Mutating a minibinder against a bacteriophage CI repressor

The target is the bacteriophage CI repressor from Paracoccaceae, or possibly one domain of it.

Target sequence: MDMDADQIVDALKGHFNVDSDIELARALKIDKRTVSAWRSRKRVPQRFIGMLTGQSSHPHAVGPVYWHNQEKAAFCLALFRYARAYTSEFNEKGFNEALKVLDHANDDFWALMRRAQSDIGKLEGGNSTSAALSMLIHDDIENSAAINEQSHRIMRENRPSITWSDGTTTDAKGRPLSSS

Starting binder sequence: MSKFKSFFAKFRGVDPDDLKITVKGFRKAYKKRKKKKSNPEVEEKFQAFLDFLELVVDILNES

Computed backbone of the complex, before any changes:
Amino acid sequence: MDMDADQIVDALKGHFNVDSDIELARALKIDKRTVSAWRSRKRVPQRFIGMLTGQSSHPHAVGPVYWHNQEKAAFCLALFRYARAYTSEFNEKGFNEALKVLDHANDDFWALMRRAQSDIGKLEGGNSTSAALSMLIHDDIENSAAINEQSHRIMRENRPSITWSDGTTTDAKGRPLSSS
Amino acid sequence: MSKFKSFFAKFRGVDPDDLKITVKGFRKAYKKRKKKKSNPEVEEKFQAFLDFLELVVDILNES
């Protein structure tokens, strides 16, 4: 028997012992409008359904179980930097072309994600998360060459490497690391 | 299915409705900041990125 979105939200409220959707959103550390959207769209993401059943999130999921406002903004900024490192076209075609040149696409993205969280966090002391994101994207565009070089460096330095007994360093597939 | 959609399938734990709310907040903050004249090239690239974020939200909603 499949539960609809309203039944799932009510079950989650029971699971977290809260009486309202607002309290549920607080317990899940998400925006209250997100719970409302689940009801109106009649769909609850699998990771929250998994809380009720004890099942893990999708096996390929790489994000945290709960996304705070900072993490959501960091995803947007990381995506902006990731796509700009390899393409000027912000569309499916441009992003597909970027993915052709990336051996470590997932690890590279998470490296940029961690940096984006740090950058946003530095600005949140005096700004909303949305304002911080806007400021950073604007500044990134104005400093495009420097930020692109930074993004390439962060991704490259954060890739896994193996140091062999003869002192050589390779990637996980045994290929020599690039000097550039 | 394109590499674009396959890549974002790895982020199915990300709630697309949360991203949509974030994108709307981001558009609002950007409009406030745009009160002063800005470089037209910067504005064009900023708008292209906002459109791209809406596309990403749409892809995540399909999963």

Every structure and binding outcome here is predicted by computation, and none is measured.

Round 1 tests F26H in binder helix 2, where Phe26 rests against the target's Leu133, Ser134 and Ile137. Compared with the starting sequence, the variant is predicted to bind worse and is dropped. No reliable pose emerges, so the contacts of His26 are unknown. Histidine is probably too polar for this largely hydrophobic patch.

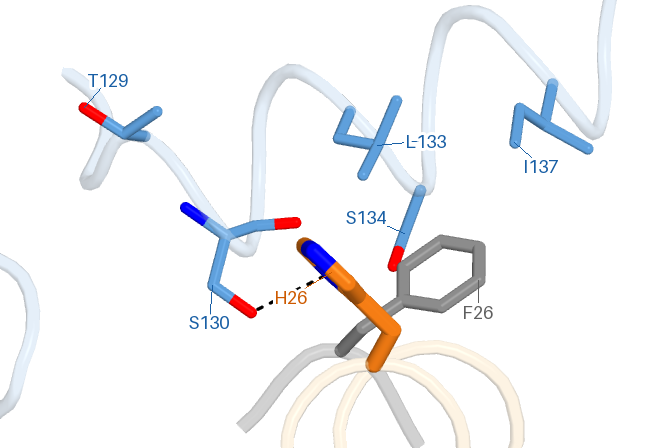
F26H, with the old side chain in gray, the new one in orange, and target residues including Leu133, Ser134 and Ile137 in blue. The close-ups each come from a single predicted structure, whose polar contacts are dashed; the text follows the consensus of the predictions, so the two can differ.

Round 2 tests D51N in helix 3, where Asp51 has no consistent target contact. Adding this mutation should leave binding about the same, so the parent sequence stands. Asn51 also finds no steady partner, which may explain why the charge matters little, although a few contacts elsewhere disappear.

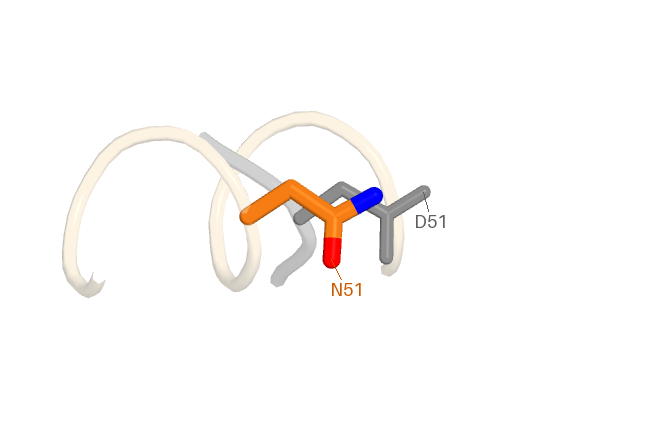
D51N, with no target residue near enough to draw.

Round 3 makes F7Y in helix 1, where Phe7 sits among the target's Phe95, Leu99, Ala105 and Phe109. Checked in silico, it looks like a downgrade and is set aside. The variant cannot be placed on the target with confidence. A plausible cause is the cost of burying a hydroxyl among nonpolar side chains.

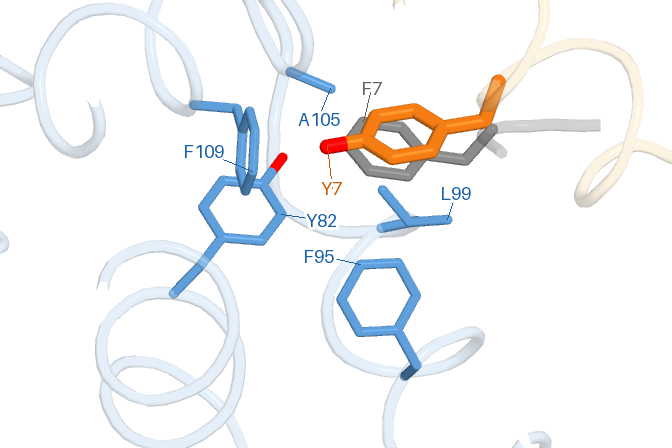
F7Y laid onto the parent's pose, beside target Tyr82, Phe95, Leu99, Ala105 and Phe109.

Round 4 tries F8L in helix 1, where Phe8 contacts the target's Phe75, Leu79 and Phe95. Set against the parent sequence, its predicted binding is better, and F8L is carried forward. Leu8 only grazes target Phe75, but binder Lys3 now reaches target Lys100, binder Phe4 meets target Leu99, and binder Arg12 gains a backbone hydrogen bond to target Arg47. The smaller side chain may let this stretch of the binder settle more favorably.

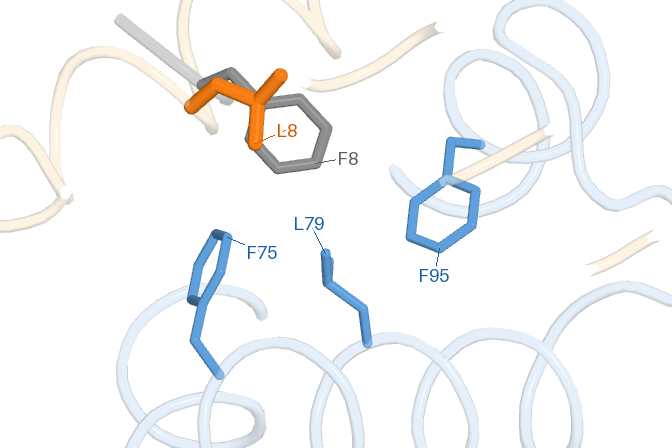
F8L beside target Phe75, Leu79 and Phe95.

Round 5 makes F11L in the loop after helix 1, where Phe11 lies against the target's Val62, Phe75 and Phe109. This mutation is expected to make binding much weaker, and it is not kept. Leu11 holds on to target Phe75 and touches Trp67 and Trp110, but loses Val62 and Phe109, while contacts at the binder's N terminus rearrange. This aromatic cluster seems to need the broad, flat ring of phenylalanine.

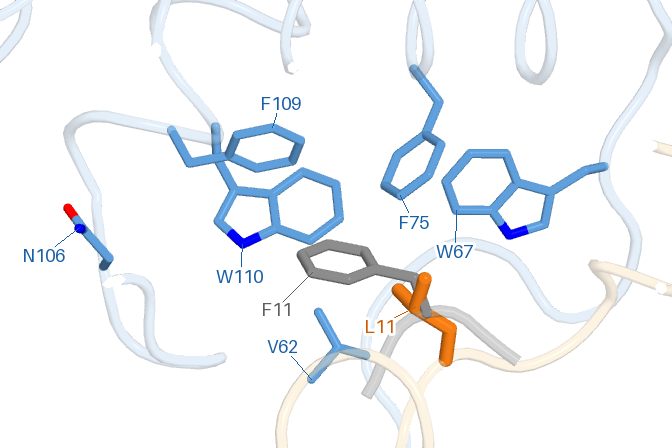
F11L among target Val62, Trp67, Phe75, Phe109 and Trp110.

Round 6 tests D18F in helix 2. Asp18 sits against target Thr34 and Lys72, with a hydrogen bond to the first and a salt bridge to the second. In silico this looks like a step down, so Asp18 stays. The binder adopts a different pose, with Phe18 against target residues including Lys72, Cys76 and Leu133. The new packing apparently cannot replace polar links that help position helix 2.

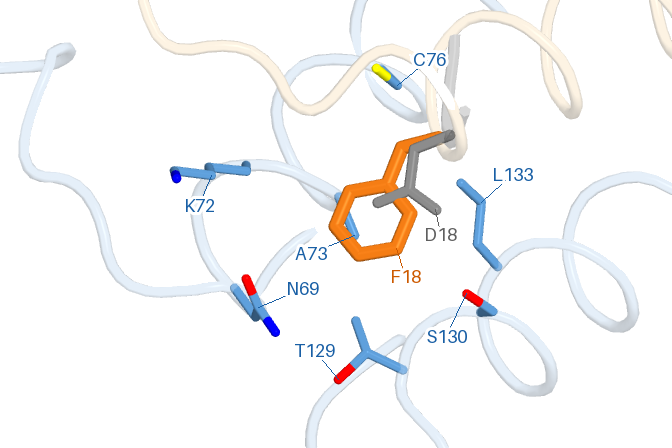
D18F with the parent laid onto the variant's pose, near target Asn69, Lys72, Cys76 and Leu133.

Round 7 tries K3G in helix 1, where Lys3 leans on target Leu99 and Lys100 and makes a backbone hydrogen bond to Asn96. Its modelled binding is judged worse than that of the parent sequence, which stands. Gly3 just brushes target Asp103, binder Ser2 loses its hydrogen bond to target Glu92, and binder Phe4 trades target Glu92 and Phe95 for Leu102. Glycine removes packing surface and may also fray the start of the helix.

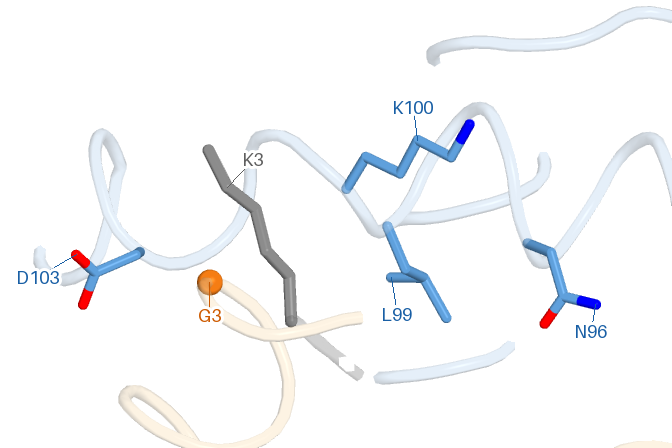
K3G beside target Asn96, Leu99, Lys100 and Asp103.

Round 8 makes V14L in the loop between helices 1 and 2, where Val14 touches target Trp67 and Phe75. Adding it is predicted to tighten binding, and V14L joins the parent sequence. Leu14 keeps the same partners, perhaps fitting their rings better with its longer reach. Binder Lys10 gains a hydrogen bond to target Asn106 and binder Phe11 meets target Trp67, though binder Arg12 loses its bond to target Arg47.

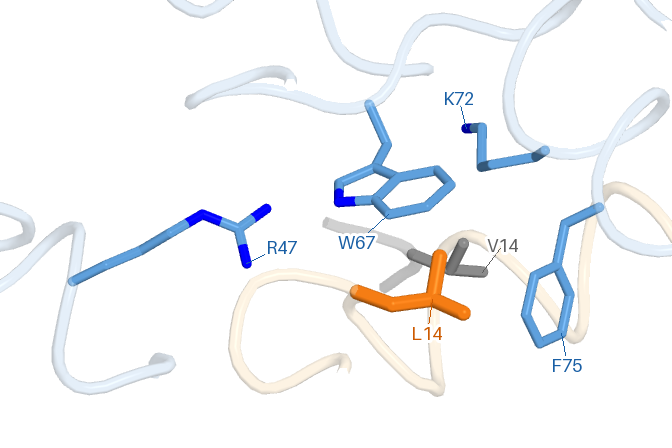
V14L beside target Arg47, Trp67, Lys72 and Phe75.

Round 9 tests F26L, returning to the helix 2 phenylalanine that faces target Leu133, Ser134 and Ile137. Checked computationally, it looks like an upgrade and is kept. Leu26 covers the same residues, while binder Ile21 loses touch with target Thr34. Taken with F26H, this suggests that the patch wants a nonpolar side chain and does not need a ring. Leucine's edge may lie in shape, though the contacts do not show it.

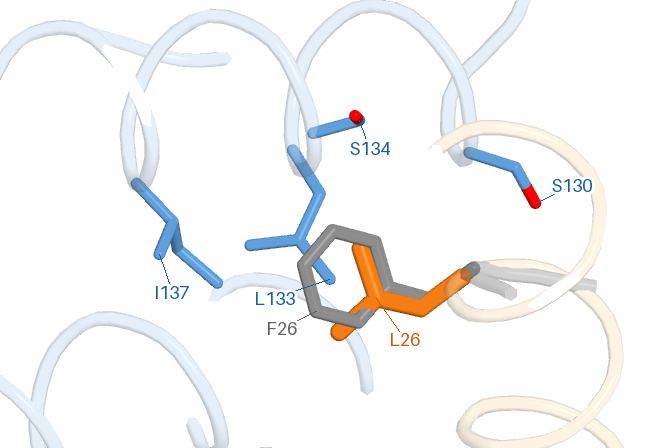
F26L beside target Ser130, Leu133, Ser134 and Ile137.

Round 10 tries F4L in helix 1, where Phe4 contacts target Leu99. Weighed against the parent sequence, its predicted binding is about equivalent, so Phe4 remains. Leu4 also rests on target Leu99, and either hydrophobic side chain appears adequate there.

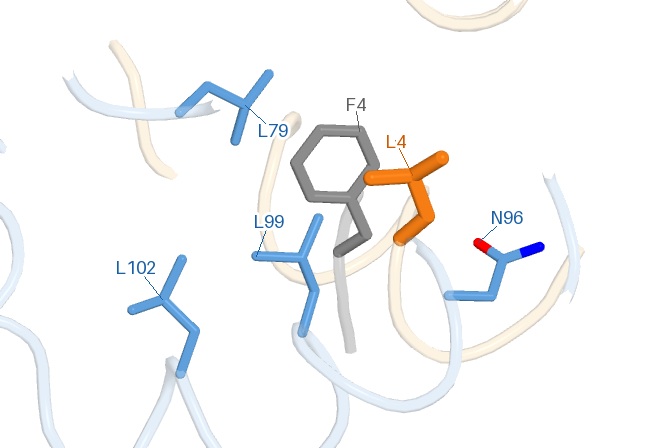
F4L beside target Leu79, Asn96, Leu99 and Leu102.

Round 11 makes K10I at the end of helix 1, where the backbone of Lys10 hydrogen bonds to that of target Val62. The mutation is expected to weaken binding greatly and is discarded. The binder docks differently, with Ile10 on target Phe75 and Leu102. Isoleucine could in principle make the same backbone bond, so the effect is probably indirect. Its branched, greasy side chain may strain the helix end or favor another placement.

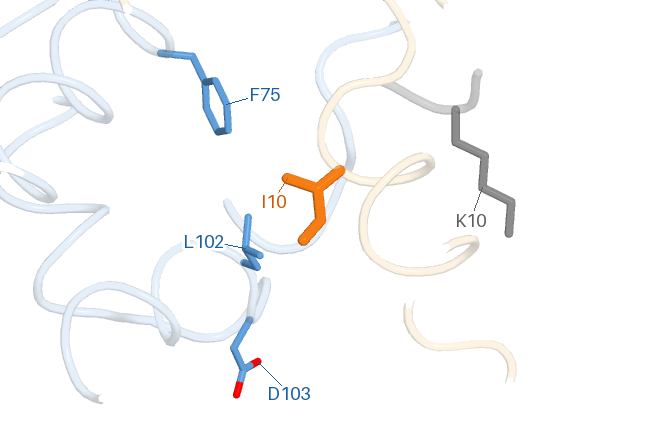
K10I with the parent laid onto the variant's pose, near target Phe75, Leu102 and Asp103.

Round 12 tests K45E in helix 3, where Lys45 lies on target Ile141. In silico it looks like an improvement, and K45E is carried forward. Glu45 keeps that contact, adds target Phe90 and forms a salt bridge with target Arg84. Reversing the charge likely helps by giving the arginine a complementary partner while preserving the packing.

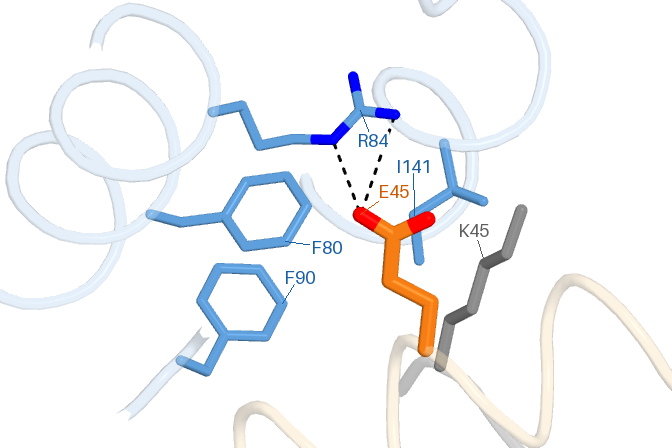
K45E beside target Phe80, Arg84, Phe90 and Ile141.

Round 13 tries L19G in helix 2, where Leu19 presses on target Phe75. Compared with the parent sequence, its computed binding is far worse, and Leu19 stays. The pose shifts, leaving Gly19 in faint contact with target Asn69 and rearranging the binder's N-terminal contacts. Lost cover over target Phe75 and a more flexible helix could both contribute.

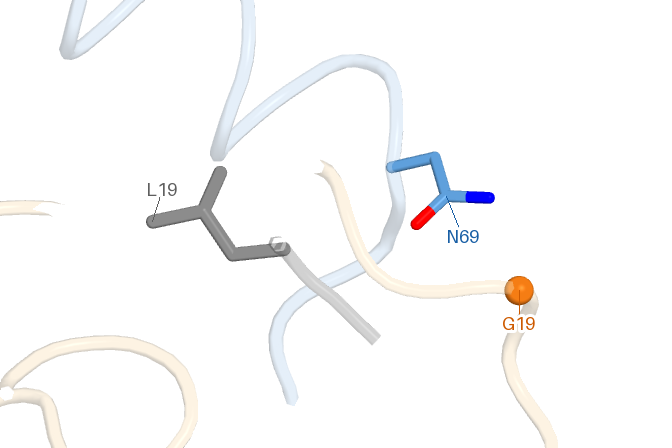
L19G with the parent laid onto the variant's pose, near target Asn69.

Round 14 makes L14E, at the loop leucine that sits on target Trp67 and Phe75. Adding it is predicted to make binding far weaker, so the parent sequence is unchanged. Glu14 leaves both rings and only skims target Val65 and Tyr66. The backbone bond from binder Lys10 to target Val62 is among the other losses. A carboxylate probably fits poorly on an aromatic surface that accepts valine and prefers leucine.

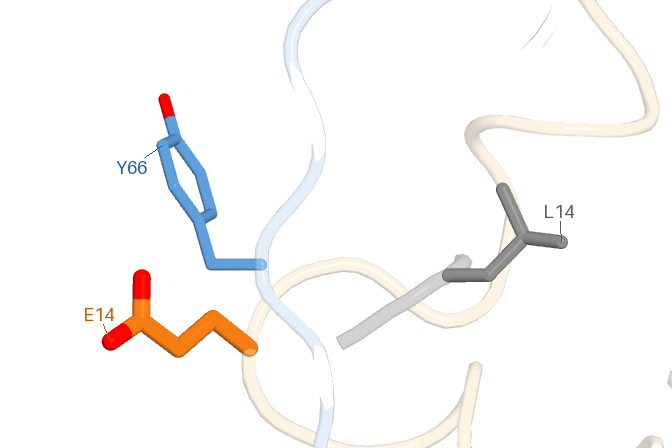
L14E with the parent laid onto the variant's pose, near target Tyr66.

Round 15 tests V42I in helix 3, where Val42 touches target His138 and Ile141. Checked in silico, it looks like a wash and is not adopted. Ile42 keeps both partners and adds target Glu142. That gain may be offset by the loss of polar links from binder Lys10, Asp17 and Asp18 to target Val62, Arg41 and Thr34, respectively.

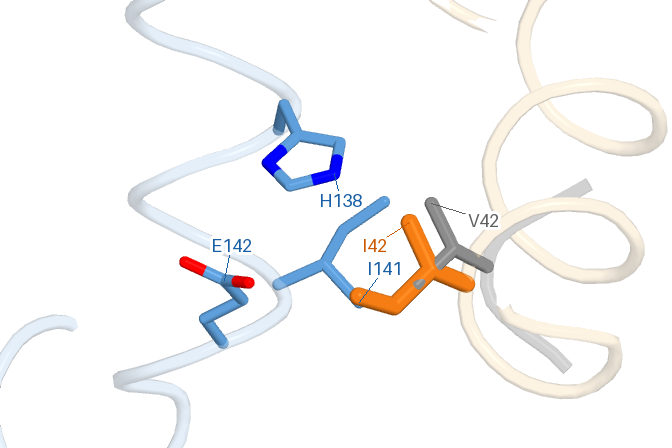
V42I beside target His138, Ile141 and Glu142.

The best design overall carries F8L, V14L, F26L and K45E. It is predicted to bind far better than the starting sequence, and its interface is modelled with confidence.

Final binder sequence: MSKFKSFLAKFRGLDPDDLKITVKGLRKAYKKRKKKKSNPEVEEEFQAFLDFLELVVDILNES

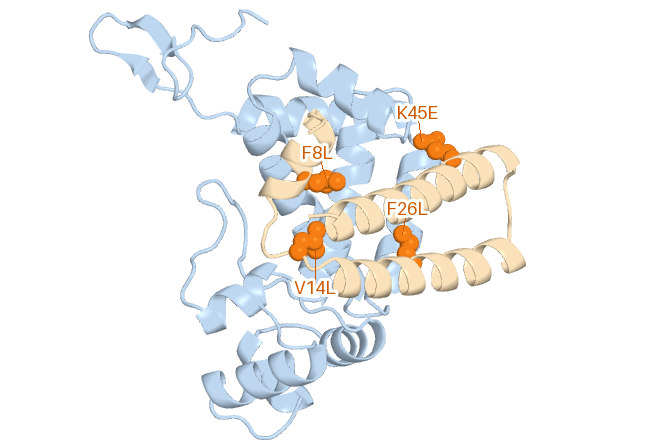
The whole final complex, with the target in pale blue, the binder in pale orange, and the side chains from F8L, V14L, F26L and K45E as orange spheres.

Against this target, the predictions favor a binder that covers the aromatic surface around Trp67, Phe75 and Phe109 with hydrophobic side chains. On the binder, that means phenylalanine at positions 7 and 11 and leucine at 14 and 19. Size is specific to each site: leucine is favored over phenylalanine at position 8 and at position 26, which faces target Leu133 and Ile137, while position 4 accepts either. Binder Phe46, Phe49 and Phe52 supply further modelled packing from helix 3, though no mutation tests them.

Around that core, the predictions favor acidic side chains opposite the target's positive charges, with binder Asp18 at target Lys72 and binder Glu45 at target Arg84. They also favor keeping binder Lys3 and Lys10, each of which makes a backbone hydrogen bond to the target. They argue against added polarity or charge at binder positions 7, 14 and 26, glycine at the helical positions 3 and 19, leucine in place of the ring at 11, and hydrophobic replacements at 10 and 18 that change the pose.